# Editing a minibinder against the phosphatase SixA

The binder covers a surface made mostly of loops on phosphohistidine phosphatase SixA from a Halieaceae bacterium. A long loop near the target's N terminus, rich in charged side chains, forms much of the site, bordered by other loops and parts of helices.

Target sequence: MILTLWRHGEAELSRSDRQRALSPLGREHSQMMAGSYEQWRSRTGIAPVAAVFFSPYRRTRETAELLADAIQPERLEVLEALAPGARPESFTEEQFDANRHVILVSHQPFVSQAISYWADDATLAPLAPGGYSALEVLSLQRGGVSPLRHCPYPRAVIYEDSV

The starting design is a helical minibinder of 89 residues: PTEEETDKFSELVIELAEKIQTKEGFDKIYKKLKAKQPKYVEGEMEELEELFEKFMKEKTEERKDRLKRAAGEILFDMYYGGNIDAADL

Predicted starting complex, target first:
Amino acid sequence: MILTLWRHGEAELSRSDRQRALSPLGREHSQMMAGSYEQWRSRTGIAPVAAVFFSPYRRTRETAELLADAIQPERLEVLEALAPGARPESFTEEQFDANRHVILVSHQPFVSQAISYWADDATLAPLAPGGYSALEVLSLQRGGVSPLRHCPYPRAVIYEDSV
Amino acid sequence: PTEEETDKFSELVIELAEKIQTKEGFDKIYKKLKAKQPKYVEGEMEELEELFEKFMKEKTEERKDRLKRAAGEILFDMYYGGNIDAADL
């Protein structure tokens, strides 16, 4: 099983946190990171993505929709457990097909805490907005996964000073 | 936190994003946050300081708006981590 933790792209400021939309930069980063992910998956011979699950917040839904445009998963579904306050201990491999490739789109601090906890590795850089970490899962418990690809920053869209 | 509490925090982040456009405004918020949670948010505090230094070099409103959004993401990281709340802003 491959499980990827994906932090939503940069969002606009809003009076309602639930309604914070992706910023133009957050959309651009998410599109480029999704394209990069699909290229890596295809080039390395990894199985197609079966599902993209996302938190019920606007910014995570919009990120997941942009992922789906490039990755073309079989399923694109909301998962309430991914809302802010999510905990790694709340998830089991029985929720996901053991031989499938799944992406979870959620929020900090959960996404980085989950990666660090499951890999038992505190040295992995925290995810920036739009960042992801693909994990090879033996068991969803402390130390039960191996990092497969850790892309915490949108490197393909590093903006220098514009002139 | 309830949706109402989170939305109150969101409104304060909008106000704070305007205040951090000056050194005086930034220093006031930075001192307040550091005094409350110096140990548990060291990484976020470093990012915020680096962001402010970058913000003060920006010449366009477009770049200033980008830096405000990035500051918001850092503050929400601390908020959802349980390290700050609305009283800390």

All structures and effects on binding here are computed predictions, not measurements. Each trial edits the best binder so far, called the parent sequence, and is compared with it.

## Trial 1: A70R

Problem: Ala70, in binder helix 4, only grazes target Glu10. Is A70R likely to hurt the interaction?

Solution: Yes, it likely hurts a great deal, and the edit is dropped. Arginine could in principle pair with glutamate, but Arg70 finds no steady partner, and binder Glu73 loses its hydrogen bond to the target's Ala11 backbone. The long side chain may disturb how the helix sits.

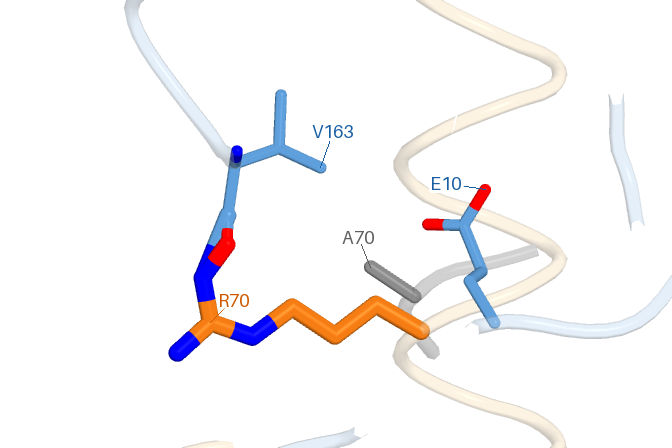
A70R near target Glu10 and Val163, with the old side chain gray, the new one orange and target residues blue. Each close-up shows one of several predicted models, with close polar atoms joined by dashes; the text goes by what most predictions agree on, which may be fewer bonds.

## Trial 2: R66M

Problem: Arg66, in binder helix 4, lightly brushes target Glu10 and Leu25. Does R66M sacrifice binding strength?

Solution: Yes, predicted strength falls, so Arg66 stays. Methionine brushes the same residues, but a positive charge probably suits the acidic Glu10 better.

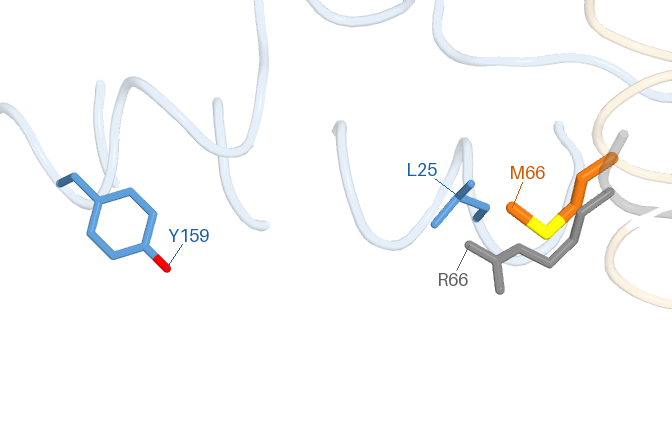
R66M with target Leu25 and Tyr159.

## Trial 3: Y80I

Problem: Tyr80, in binder helix 4, hydrogen-bonds to target Asp17 and rests against it and Pro84. How would binding shift with Y80I?

Solution: It would likely weaken sharply, so Tyr80 stays. The variant cannot be placed reliably on the target. Isoleucine lacks both the flat ring and the hydroxyl, and either loss could matter.

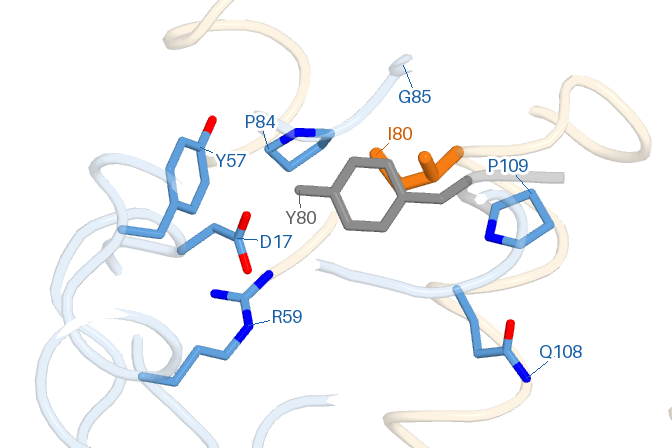
Y80I among target residues including Asp17, Arg59 and Pro84.

## Trial 4: D7E

Problem: Asp7, in binder helix 1, lies against target Ser16 and hydrogen-bonds to the backbone of target Asp17. Does the D7E variant gain or lose affinity?

Solution: It loses much predicted affinity and is discarded. Glu7 merely skims target Arg15, and binder Phe76 loses contact with target Arg20. Since the charge is unchanged, the extra methylene probably carries the carboxylate past its backbone partner.

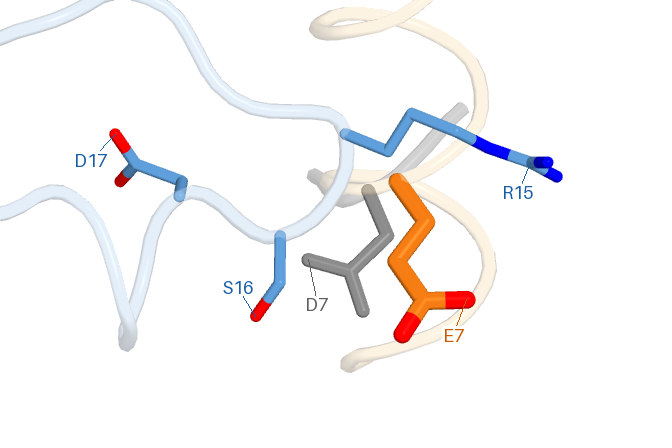
D7E beside target Arg15, Ser16 and Asp17.

## Trial 5: T6Y/R63N/F76Y

Problem: Binder Thr6, in helix 1, touches target Asp17. In helix 4, binder Arg63 hydrogen-bonds to the target's Glu160 backbone and touches its Asp161, while binder Phe76 leans on target Asp17 and Arg20. Can T6Y/R63N/F76Y be regarded as beneficial?

Solution: Yes, the predicted benefit is large, and this becomes the parent sequence. Tyr76 keeps the ring's contacts, Tyr6 only grazes the target, and Asn63 has no steady partner. Binder Ser10 gains a hydrogen bond to the target's Asp17 backbone, and binder Tyr40 settles against target Gln108 and Pro109. A hydroxyl at position 76 may suit the charged surroundings, but no edit can be credited alone.

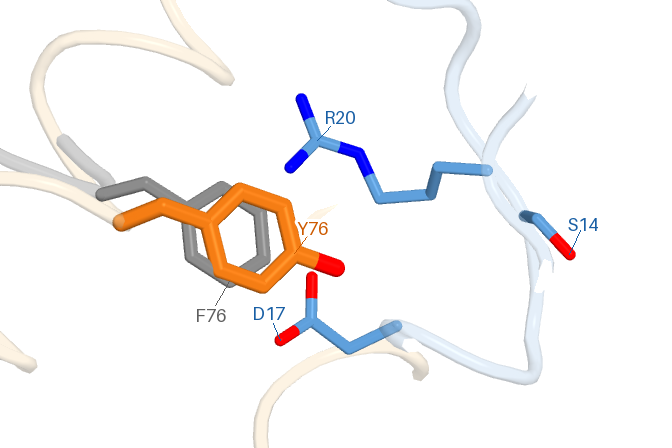
F76Y with target Ser14, Asp17 and Arg20.

## Trial 6: A17W

Problem: Ala17, in binder helix 1, just reaches target Leu13. Is A17W likely to hurt the interaction?

Solution: Yes, it is predicted to hurt badly, so Ala17 stays. Trp17 makes no lasting contact and the binder shifts, with its Ser10 and Ile14 losing contacts along the target loop. The indole is probably too bulky for the original fit.

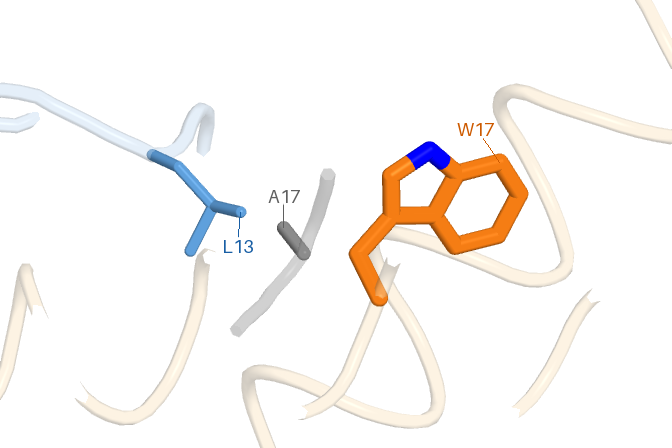
A17W near target Leu13.

## Trial 7: A17L/R69D/E73P

Problem: Binder Ala17 grazes target Leu13. In helix 4, binder Arg69 forms salt bridges with target Glu10 and Glu12, and binder Glu73 pairs with target Arg7 and Arg20 and bonds to the Ala11 backbone. Does A17L/R69D/E73P sacrifice binding strength?

Solution: Yes, predicted strength drops steeply, and the parent sequence stands. No dependable binding arrangement emerges. Proline is a plausible cause, since it removes the charge and tends to break helices, but this trial cannot separate the edits.

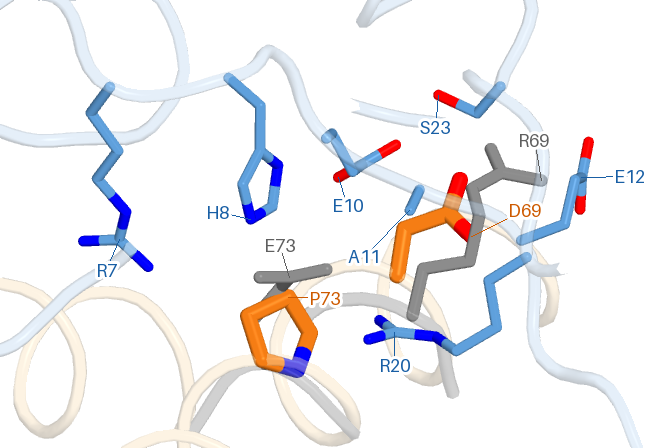
E73P and R69D laid onto the parent's pose, near target Arg7, Glu10, Glu12 and Arg20.

## Trial 8: D7M/D77E/Y80D

Problem: Binder Asp7 bonds to the target's Asp17 backbone. Binder Asp77, in helix 4, pairs with target Arg7 and touches Gln108, while binder Tyr80 hydrogen-bonds to target Asp17 and Arg59 and rests on Pro84. How would binding shift with D7M/D77E/Y80D?

Solution: It would likely weaken, so the edits are dropped. Glu77 preserves the old contacts, but Met7 and Asp80 only skim the target. The lost hydrogen bonds and ring packing are the likelier cost.

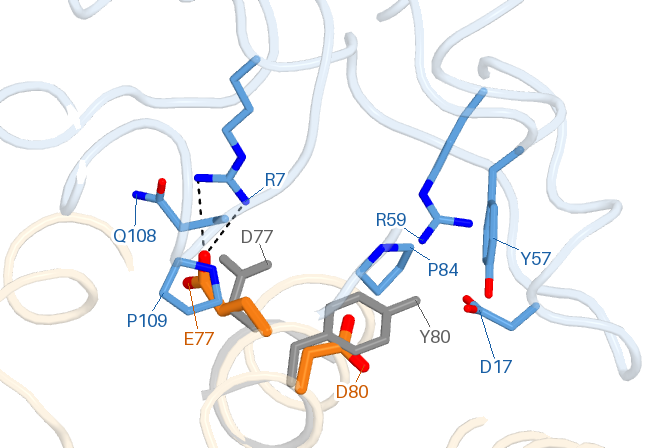
Y80D and D77E with target residues including Arg7, Asp17, Pro84 and Gln108.

## Trial 9: Y6T

Problem: Binder Tyr6 makes glancing contact with target Asp17, Tyr57 and Pro84. Does Y6T, which restores the starting residue, gain or lose affinity?

Solution: It gains predicted affinity and becomes the parent sequence. Thr6 has no steady contact, while binder Tyr80 regains its packing against target Asp17 and gives up its bond to target Arg59. Tyr6 may have crowded Tyr80. The gain in trial 5 therefore traces to R63N, F76Y or both.

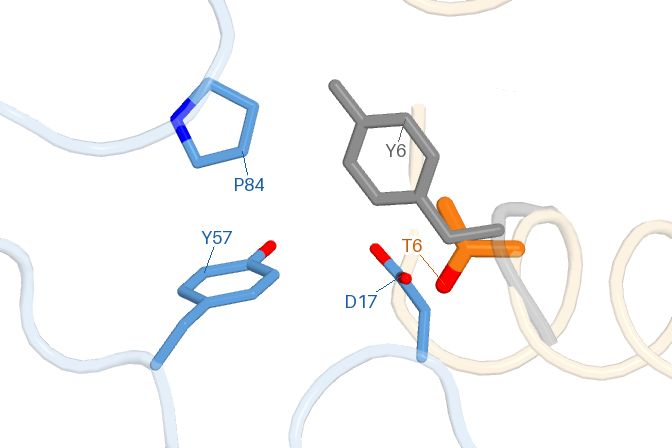
Y6T near target Asp17, Tyr57 and Pro84.

## Trial 10: R66T/K68E/Y80F

Problem: Along helix 4, binder Arg66 now pairs with target Glu10 and touches Leu25, binder Lys68 lies against target Leu13, and binder Tyr80 engages target Asp17 and Pro84. Is R66T/K68E/Y80F beneficial?

Solution: No, it is predicted to be very detrimental and is discarded. Phe80 keeps the packing but cannot hydrogen-bond to target Asp17, Thr66 has no steady contact, and Glu68 hardly reaches target Leu13. Any of these losses could contribute.

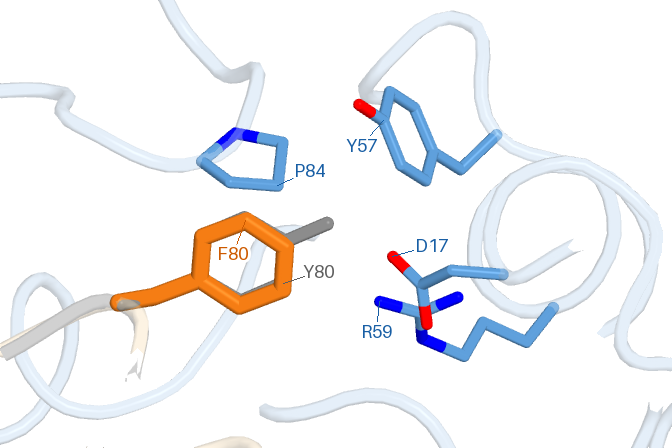
Y80F with target Asp17, Tyr57, Arg59 and Pro84.

## Trial 11: E3P

Problem: Glu3, at the start of binder helix 1, rests against target Arg18. Is E3P likely to hurt the interaction?

Solution: No, the interaction probably stays about the same, and the parent sequence is kept. Pro3 loses the contact, which suggests it contributes little. Proline is also usually tolerated in a helix's first turn.

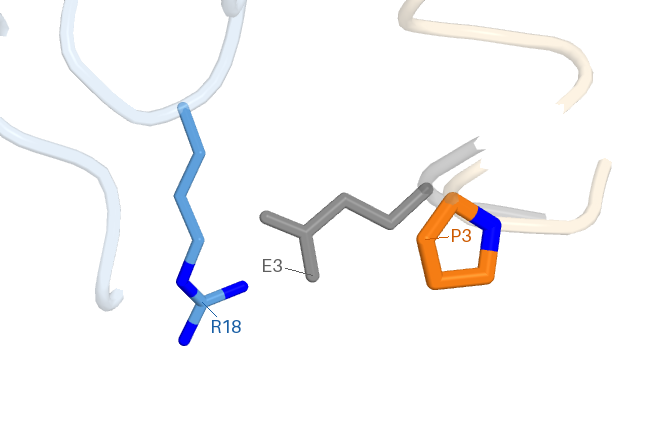
E3P near target Arg18.

## Trial 12: D77Q

Problem: Binder Asp77 forms a salt bridge with target Arg7 and touches target Gln108. Does D77Q sacrifice binding strength?

Solution: No, predicted strength is roughly preserved, though the edit is not adopted. Gln77 still touches target Gln108 but loses the salt bridge. Binder Glu44 and Glu73 also pair with target Arg7, which may make this charge dispensable.

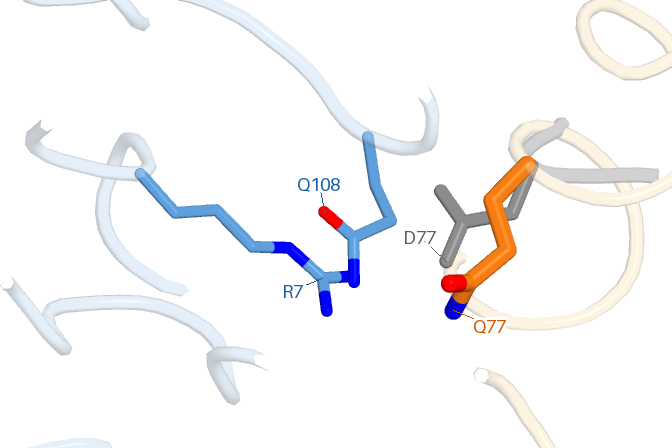
D77Q with target Arg7 and Gln108.

## Trial 13: E3S/V13K/G81M

Problem: Binder Glu3 touches target Arg18. Binder Val13 (helix 1) and Gly81 (helix 4) graze target Leu13 and Pro109, respectively. How would binding shift with E3S/V13K/G81M?

Solution: It would likely weaken greatly, so the parent sequence stands. Ser3 has no steady contact and Met81 settles on target Pro109, while Lys13 puts a positive charge near target Arg20. Binder Ser10 and Glu73 lose their bonds to the target backbone. Repulsion is a reasonable suspect, although V13K is not tested alone.

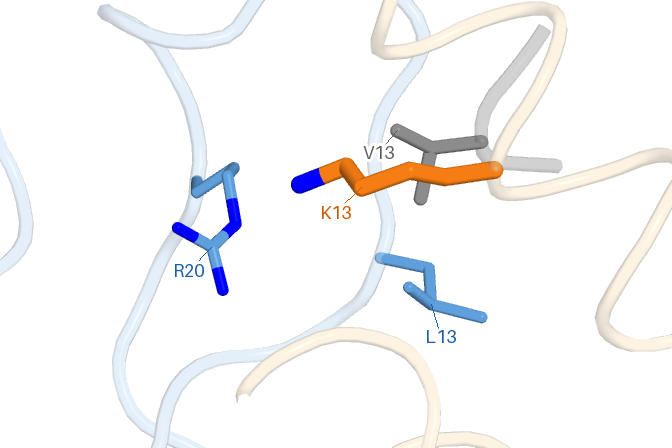
V13K near target Leu13 and Arg20.

## Trial 14: S10T/E44Y/E73W

Problem: Binder Ser10, in helix 1, touches target Arg15 and bonds to the Asp17 backbone. Binder Glu44, in helix 3, pairs with target Arg7, and binder Glu73 with target Arg7 and Arg20. Does S10T/E44Y/E73W gain or lose affinity?

Solution: It loses a great deal of predicted affinity and is dropped. Its position on the target becomes uncertain, so new contacts cannot be read. Replacing acids with bulky aromatics probably crowds the target's arginines and deprives them of partners.

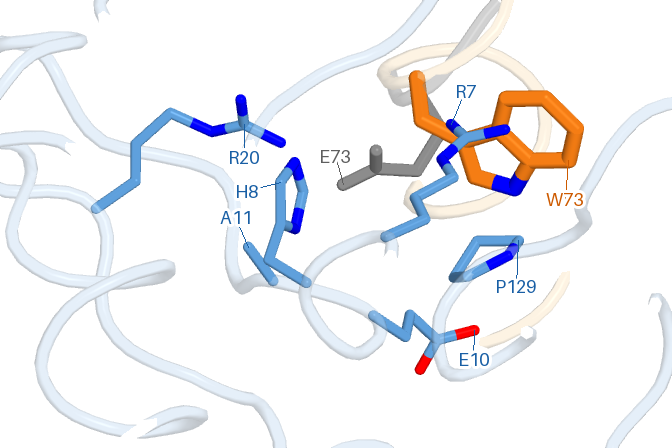
E73W among target residues including Arg7, Ala11 and Arg20.

## Trial 15: E3D

Problem: Binder Glu3 lies against target Arg18. Can E3D, which shortens it, be regarded as beneficial?

Solution: No, it is predicted to be inconsequential, and Glu3 stays. Asp3 forms a salt bridge with target Arg18, but a pair at the interface's edge may gain little over contact with water.

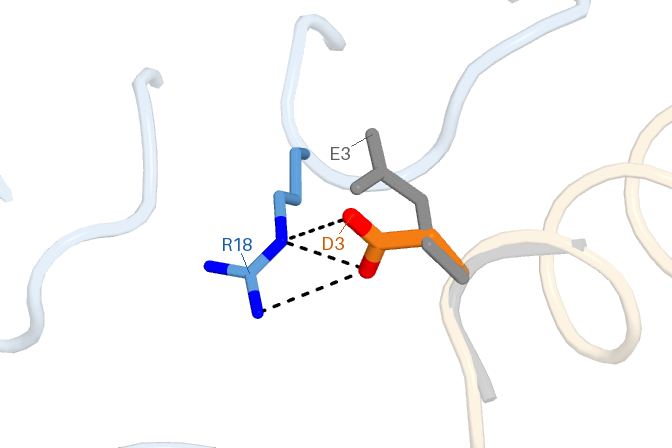
E3D beside target Arg18.

## Trial 16: R69D

Problem: Binder Arg69 pairs with target Glu10 and Glu12 and touches target Ser23. Is R69D likely to hurt the interaction?

Solution: No, it probably stays about the same, and the parent sequence is kept. Asp69 loses the salt bridges and sits against the like-charged target Glu10, which binder Glu73 now also touches. The contacts do not explain this tolerance. The result does point toward E73P or A17L for the loss in trial 7.

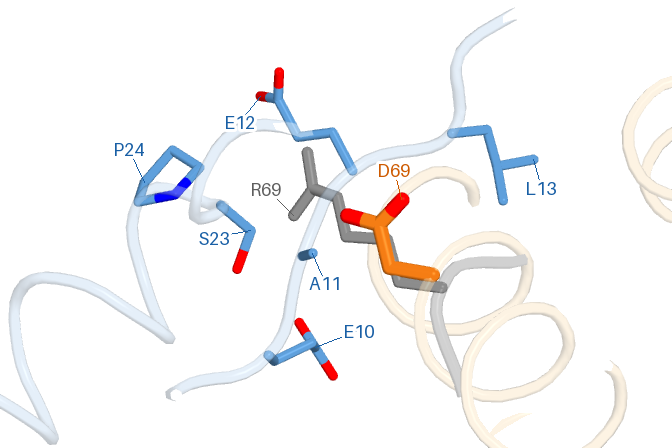
R69D with target residues including Glu10, Glu12 and Ser23.

## What SixA wants from a binder

The best design carries R63N/F76Y and is predicted to bind far better than the start: PTEEETDKFSELVIELAEKIQTKEGFDKIYKKLKAKQPKYVEGEMEELEELFEKFMKEKTEENKDRLKRAAGEILYDMYYGGNIDAADL

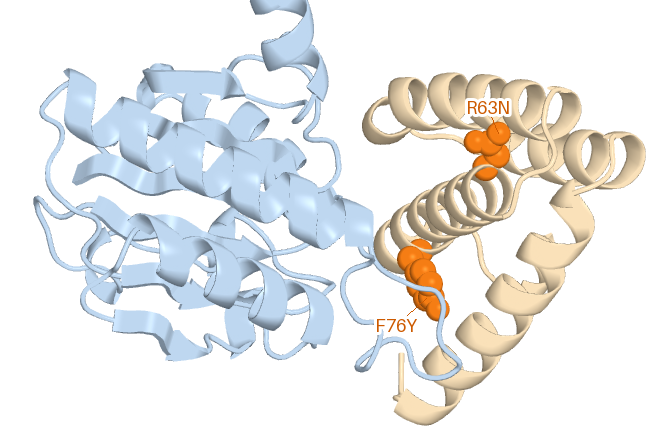
The final complex, with the target pale blue, the binder pale orange and the side chains changed by R63N/F76Y as orange spheres.

The predictions favor aromatic and acidic side chains on binder helix 4. Tyrosine at 76 lies against target Asp17 and Arg20, and tyrosine at 80 offers a ring to target Pro84 and a hydroxyl to target Asp17. Glutamate at 73 pairs with target Arg7 and Arg20. Every variant replacing Tyr80 or Glu73 fares worse, although Glu73 is never changed alone. At 66, near target Glu10, arginine is favored over methionine.

On binder helix 1, the predictions favor the short aspartate at 7, and the best design has Ser10 bonding to the target loop's backbone, with Glu11 and Ile14 against target Arg15. From helix 3, binder Tyr40 meets target Gln108 and Pro109, and binder Glu44 pairs with target Arg7.

Salt bridges are not all equally valuable: binder positions 3, 69 and 77 gain or lose them with little predicted effect. The predictions disfavor large side chains in place of binder Ala17 or Ala70 and, less certainly, a positive charge at binder position 13 near target Arg20.